Side-chain swaps in a nanobody designed against a sigma-70 region 2 protein

The starting design was a nanobody (VHH) modelled against an RNA polymerase sigma-70 region 2 domain-containing protein from a Bacteroidota bacterium, possibly a single domain of that protein. All structures and effects on binding described here were computed, and none was measured. Residues are numbered sequentially along each chain, not by an antibody scheme.

Target sequence: MMNQYNDWTDDDTRWVKRELAKRKRLVDELRSFGVDLEDIVQEVSIRVWRGLCRYDPTKASRETWMTRQLEFALRDIRRKIDRGKF

Starting nanobody sequence: QVQLQESGGGLVQAGSSLRLACAATGSDFRILAMGWYRQAPGKQRGMVAIIKILGSIEYADSVKGRFTISRDNAKNTVYLQMNSLKPEDTATYYCHAKVVRELGGTPVNYDYWGQGTQVTVSS

Structure prediction before any mutation:
């Protein structure tokens, strides 16, 4: 389950918050549907953490991989809201 | 418009269990959260349990450890498993949904309520 690359720290949570701040337009759009920021941070964090189980350091830096996972997570969150299935 | 149908209420003795269900039906809606509120005579309606679209759950302190909210994504249905019931749990239980609808391309949030189902716990 765990590998040496997916220990999650407070620094990683701060990183997620910083990256979401860079994507304000997208995050504000999600929030306009009534989704709380805290829930977005938590869901993105979980998805990035799960993605680290598949991280390969010979192909990308940890931060580059995490950024890709964060972007996929935001897209998936938006898709879930758009589908309207609870 | 959204319609909420509750079921599963009844009269039980203290220490018993009940399972409430609430199904959301209708068209042109997206559910952001569903949950349960309760109101005893002469009291304000209070939150019992809420589950949000991204999976976070909140419980009232008085029911933590005894009640469990869950969902069936395929059916737009939430359940409230109520264990170790006490007379203090006696109330009308209302399903609630926070819904977003896009009217003219603009998202607007709405609150919908079920008709309520009675739960009575005798000592």

The nanobody gathered I31 and M34 of CDR1, I51 and I53 of CDR2, and framework residues R71, N73 and V78 around the target's terminal F86. In CDR2, K52 formed salt bridges with target D36 and D39, while L54 lay against target V35, D39 and I77. In CDR1, R30 paired with target D82, and L32 rested on target F33 and G34. V100, E102 and P107 of CDR3 also covered target F33.

The first mutant, L32->K in CDR1, was predicted to be strongly deleterious. The leucine had rested on target F33 and G34, and with lysine no reliable pose emerged. A charged side chain probably suits this nonpolar patch poorly.

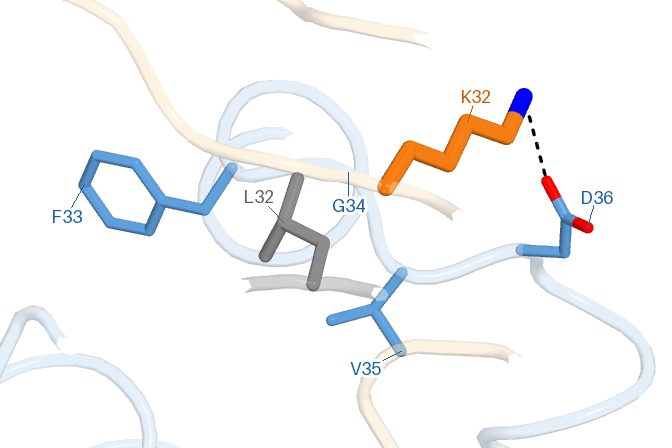
L32->K beside target F33, G34, V35 and D36, with the old side chain gray, the new one orange and target residues blue. Throughout, dashed lines are the polar contacts of just the one model drawn; the text counts only contacts that most of the models share.

I31->L, also in CDR1, was expected to reduce affinity sharply. The isoleucine had packed against target F86, whereas the mutant could not be placed with confidence. Because the two side chains are equally large and similarly hydrophobic, the result suggests that the position of the branch matters here.

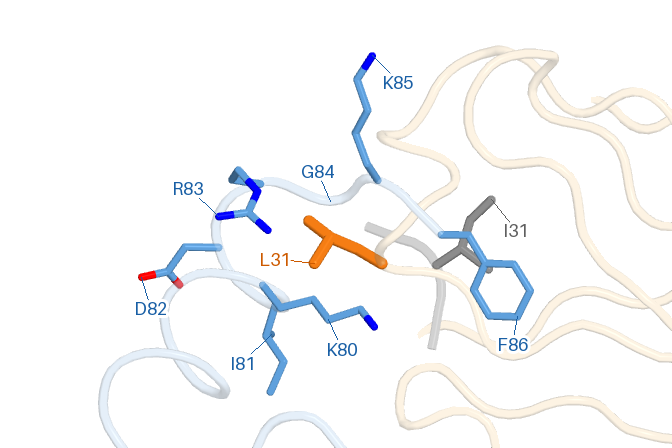
I31->L laid onto the earlier design's pose, with target residues K80 through F86.

The CDR1 swap A33->W was predicted to be deleterious. The alanine had only grazed target F86, and the tryptophan mutant had no dependable pose. A large indole ring may not fit among the nanobody residues surrounding that phenylalanine.

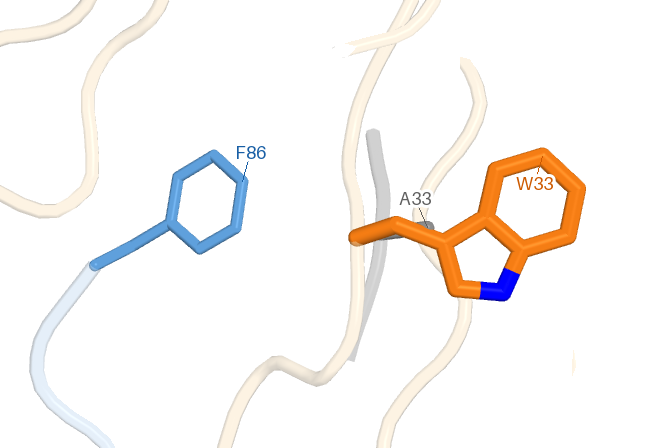
A33->W near target F86.

For M34->V in CDR1, the predicted effect was neutral. Valine packed against target F86 as methionine had, so a shorter hydrophobic side chain appeared sufficient. The swap was not kept.

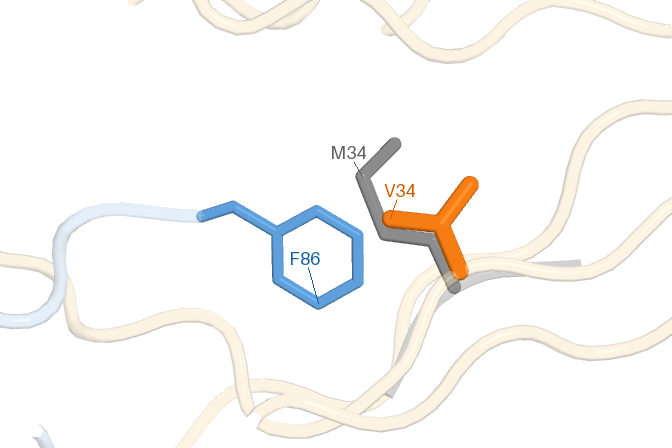
M34->V near target F86.

L54->Y in CDR2 was expected to reduce affinity. Like leucine, tyrosine touched target V35 and I77. It also reached target E43, hydrogen-bonded to D39 and made a backbone hydrogen bond with R47. However, nanobody K52 lost its salt bridge with target D36, and nanobody S56 switched its hydrogen bond from target D39 to E43. The larger ring seems to have gained its contacts by disturbing those of its neighbours.

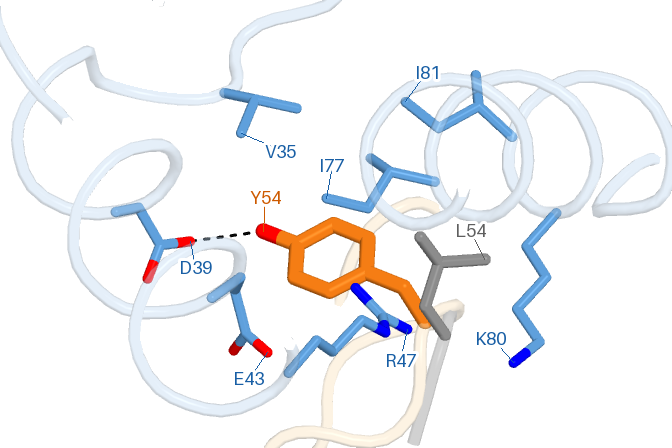
L54->Y with the old binder laid onto the new pose, among target V35, D39, E43, R47, I77, K80 and I81.

A deleterious effect was predicted for N109->K in CDR3. The asparagine had made only glancing contact with target F33 and G34, yet the lysine mutant gave no convincing pose. Its length or charge may be awkward beside this patch, although such light contacts do not establish the cause.

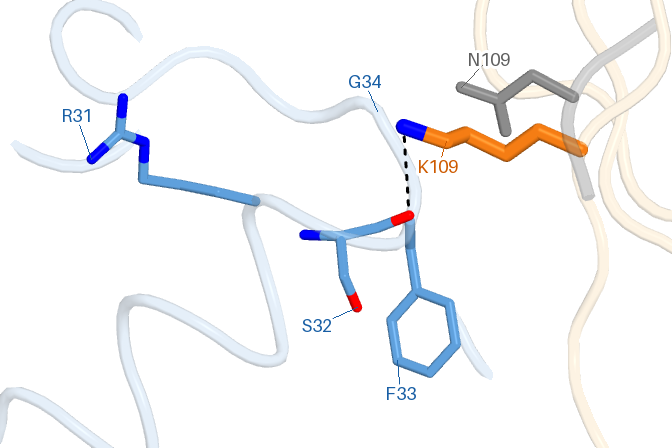
N109->K beside target R31, S32, F33 and G34.

F29->V in CDR1 was predicted to be beneficial. Phenylalanine had merely brushed target G84, and valine brushed R83 and G84. Next door, nanobody R30 gained a hydrogen bond to the backbone of target I81, suggesting that the smaller residue helped indirectly by letting the loop settle differently. This mutant replaced the starting nanobody as the best design so far.

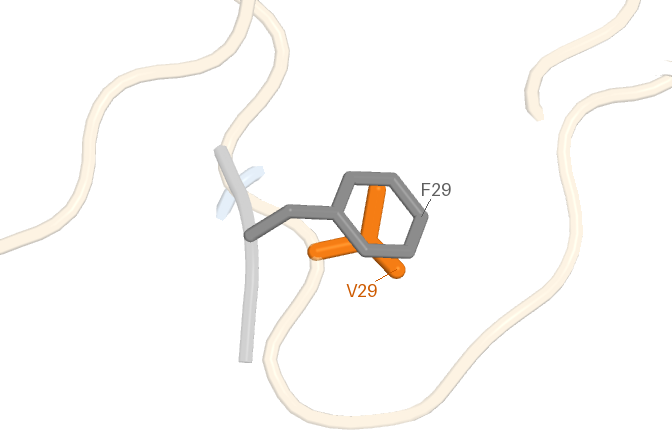
F29->V, with no target residue close enough to be drawn.

On that background, the CDR1 swap L32->I was expected to enhance affinity. Leucine here packed against target G34, and so did isoleucine, leaving the gain unexplained by the contacts. A side chain branched nearer the backbone may fit better against the surface that glycine leaves exposed. I32 was carried forward with V29.

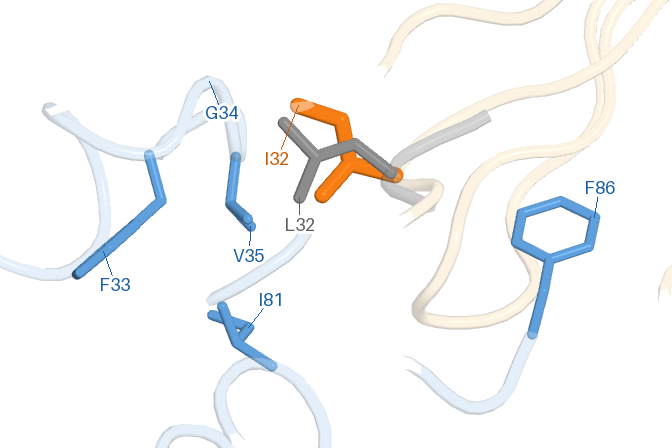
L32->I beside target F33, G34, V35, I81 and F86.

The prediction for K98->N in CDR3 was beneficial. Neither residue made lasting contact with the target, but nanobody I32 now reached target V35, and nanobody N109 hydrogen-bonded to the backbone of target F33. A backbone hydrogen bond between nanobody I53 and target K80 was lost. Removing the long, charged side chain may have let the loops sit more closely on the target's F33 to V35 stretch. The best design so far now carried F29->V + L32->I + K98->N.

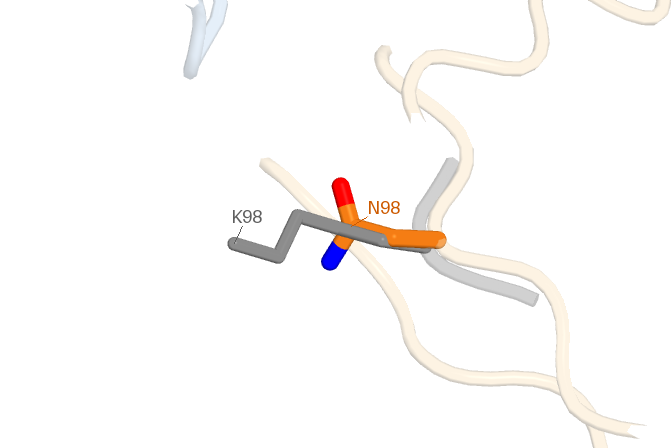
K98->N, with no target residue close enough to be drawn.

R30->Y in CDR1 was expected to reduce affinity greatly. Arginine had lain against target D82 and G84 and formed a salt bridge with D82, while tyrosine yielded no reliable pose. A rigid, neutral ring cannot supply that charge pairing, which probably contributed to the loss.

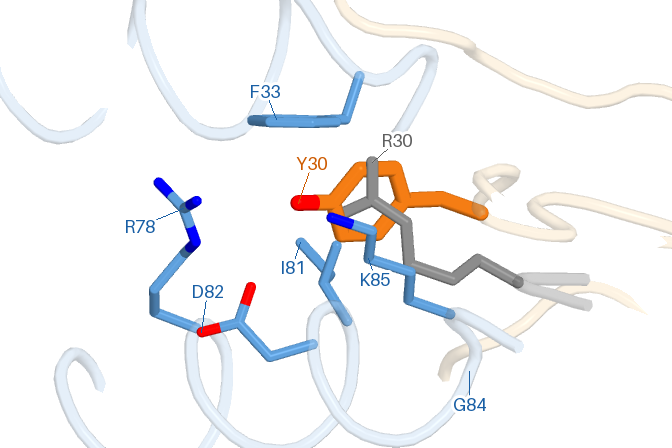
R30->Y among target F33, R78, I81, D82, G84 and K85.

R30->P was predicted to be strongly deleterious as well. Proline packed against target I81 and G84 but gave up the salt bridge with D82. Nanobody I32 also lost contact with target V35, hinting that proline's constrained backbone disturbed CDR1. Nanobody E102 no longer sat near the like-charged target D82, but any relief was evidently too small to compensate.

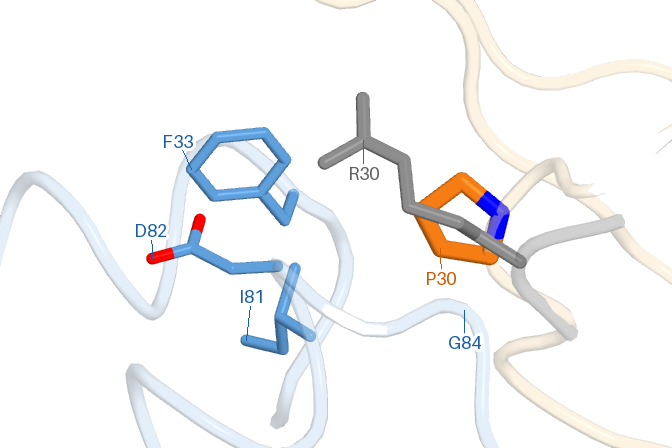
R30->P beside target F33, I81, D82 and G84.

In CDR2, K52->Y was expected to cause a large drop in affinity. Lysine had formed salt bridges with target D36 and D39, and without it the complex could not be modelled with confidence. This acidic patch appears to call for a positive charge, although the bulk of tyrosine may also have interfered.

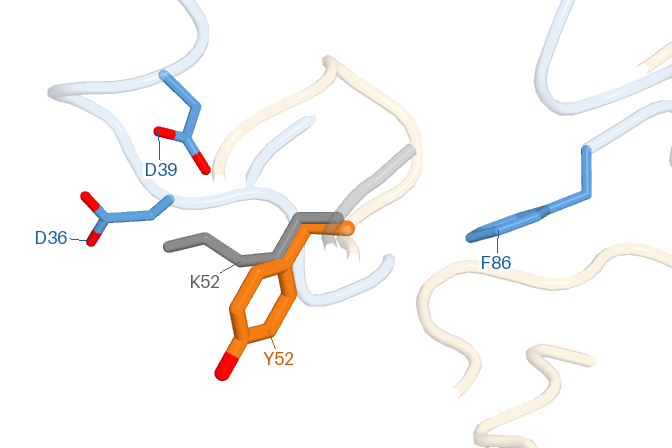
K52->Y near target D36, D39 and F86.

The CDR2 swap L54->Q was predicted to be highly deleterious. In the best design so far, leucine nestled against target V35, D39, I40, E43 and I77, whereas glutamine produced no trustworthy pose. Despite the nearby acids, the valine and isoleucines give this site a hydrophobic character that probably disfavors an amide.

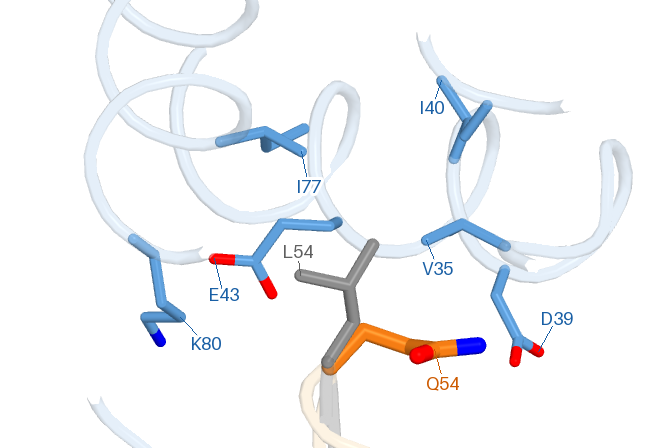
L54->Q laid onto the earlier design's pose, with target V35, D39, I40, E43, I77 and K80.

R30->S was expected to reduce affinity, though less than the tyrosine and proline swaps there. Serine touched target I81 and hydrogen-bonded to its backbone, but lacked arginine's contacts with D82 and G84. Nanobody E102 gained a salt bridge with target R78, while nanobody L54 lost contact with target I40. The polar contacts may have softened the loss. Every replacement tried for R30 removed its positive charge and fared worse, consistent with the D82 salt bridge being important.

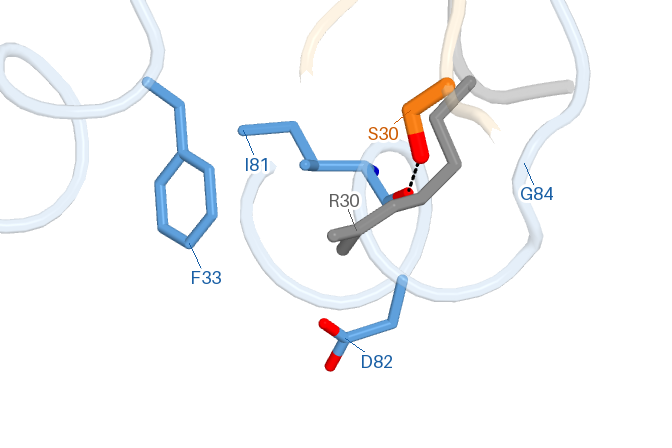
R30->S beside target F33, I81, D82 and G84.

I32->L, which restored the original CDR1 residue, was predicted to be strongly deleterious. Isoleucine had touched both target G34 and V35, but leucine kept only G34. The penalty came even though nanobody E102 was no longer close to the like-charged target D82. Isoleucine was thus favored with either lysine or asparagine at nanobody position 98, which points to a preference for its shape.

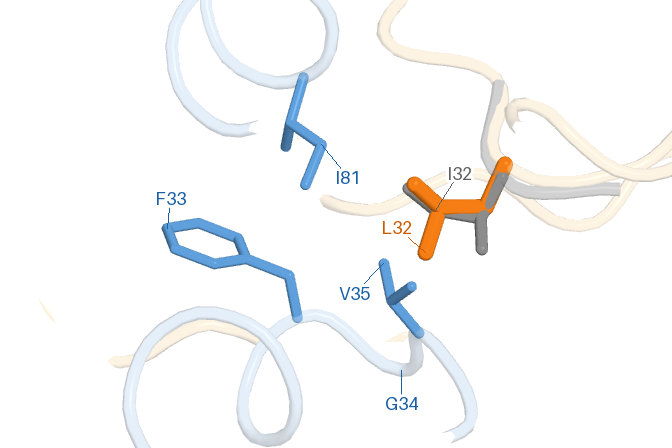
I32->L beside target F33, G34, V35 and I81.

A large loss of affinity was expected from L54->A in CDR2. Leucine's contacts had extended from target V35 to I77, and the alanine mutant had no dependable pose. A methyl group is probably too small to fill this site. Together with the tyrosine and glutamine results, this suggested a need for both moderate size and nonpolar character.

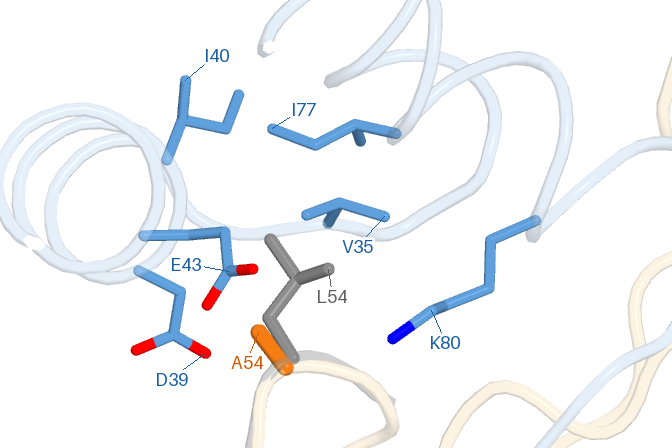
L54->A laid onto the earlier design's pose, with target V35, D39, I40, E43, I77 and K80.

E102->K in CDR3 was predicted to be strongly deleterious. Glutamate had packed against target F33 while lying near the like-charged D82. Lysine kept the F33 contact but approached target R78, again a like charge, and nanobody R30 lost its salt bridge with target D82. The reversal apparently traded one repulsion for another while disrupting a useful pairing.

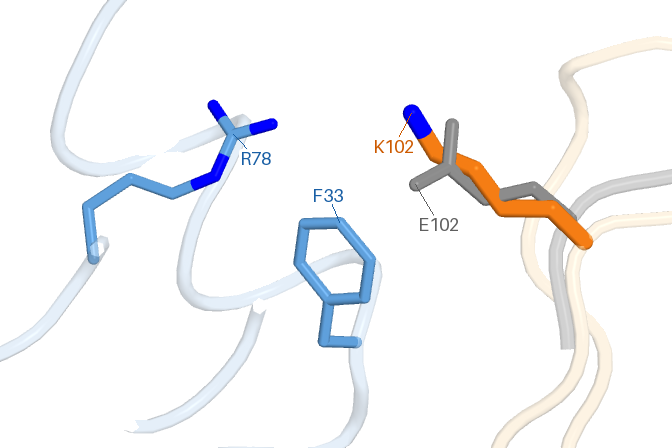
E102->K beside target F33 and R78.

The best design overall carried F29->V + L32->I + K98->N. It had a confidently modelled interface and was predicted to bind far better than the starting nanobody.

Final nanobody sequence: QVQLQESGGGLVQAGSSLRLACAATGSDVRIIAMGWYRQAPGKQRGMVAIIKILGSIEYADSVKGRFTISRDNAKNTVYLQMNSLKPEDTATYYCHANVVRELGGTPVNYDYWGQGTQVTVSS

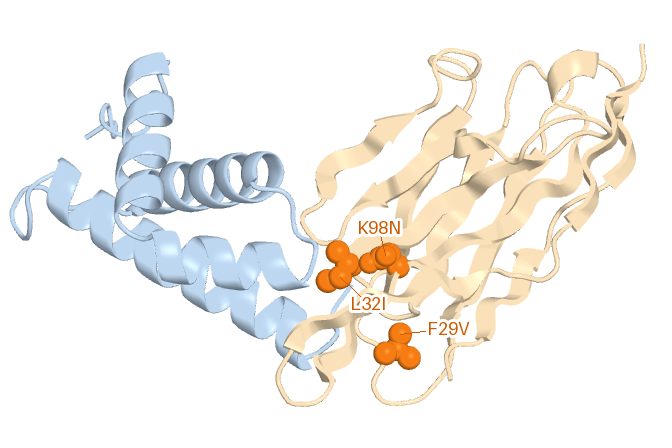
The whole final complex, with the target pale blue, the nanobody pale orange and the side chains that differ from the start as orange spheres.

For this target, the predictions favor close hydrophobic packing flanked by well-placed positive charges. Target F86 was enclosed by nanobody I31, M34, I51, I53, R71 and N73. There, isoleucine was preferred to leucine at position 31, while position 34 accepted valine. Target G34 and V35 favored isoleucine at nanobody position 32, and the site lined by target V35, I40 and I77 favored leucine at position 54. Among the charged contacts, the predictions favor arginine at nanobody position 30 for target D82 and lysine at position 52 for target D36 and D39. Target F33 was covered by nanobody V100, E102 and P107, with N109 bonding to its backbone. At the edge of the interface or outside it, the smaller nanobody residues V29 and N98 were favored, probably through indirect effects.

The predictions argue against lysine at nanobody positions 32, 102 or 109, all near target F33, and against tryptophan at position 33. They also disfavor giving up the positive charge at 30 or 52, or placing a tiny, polar or bulky aromatic side chain at 54.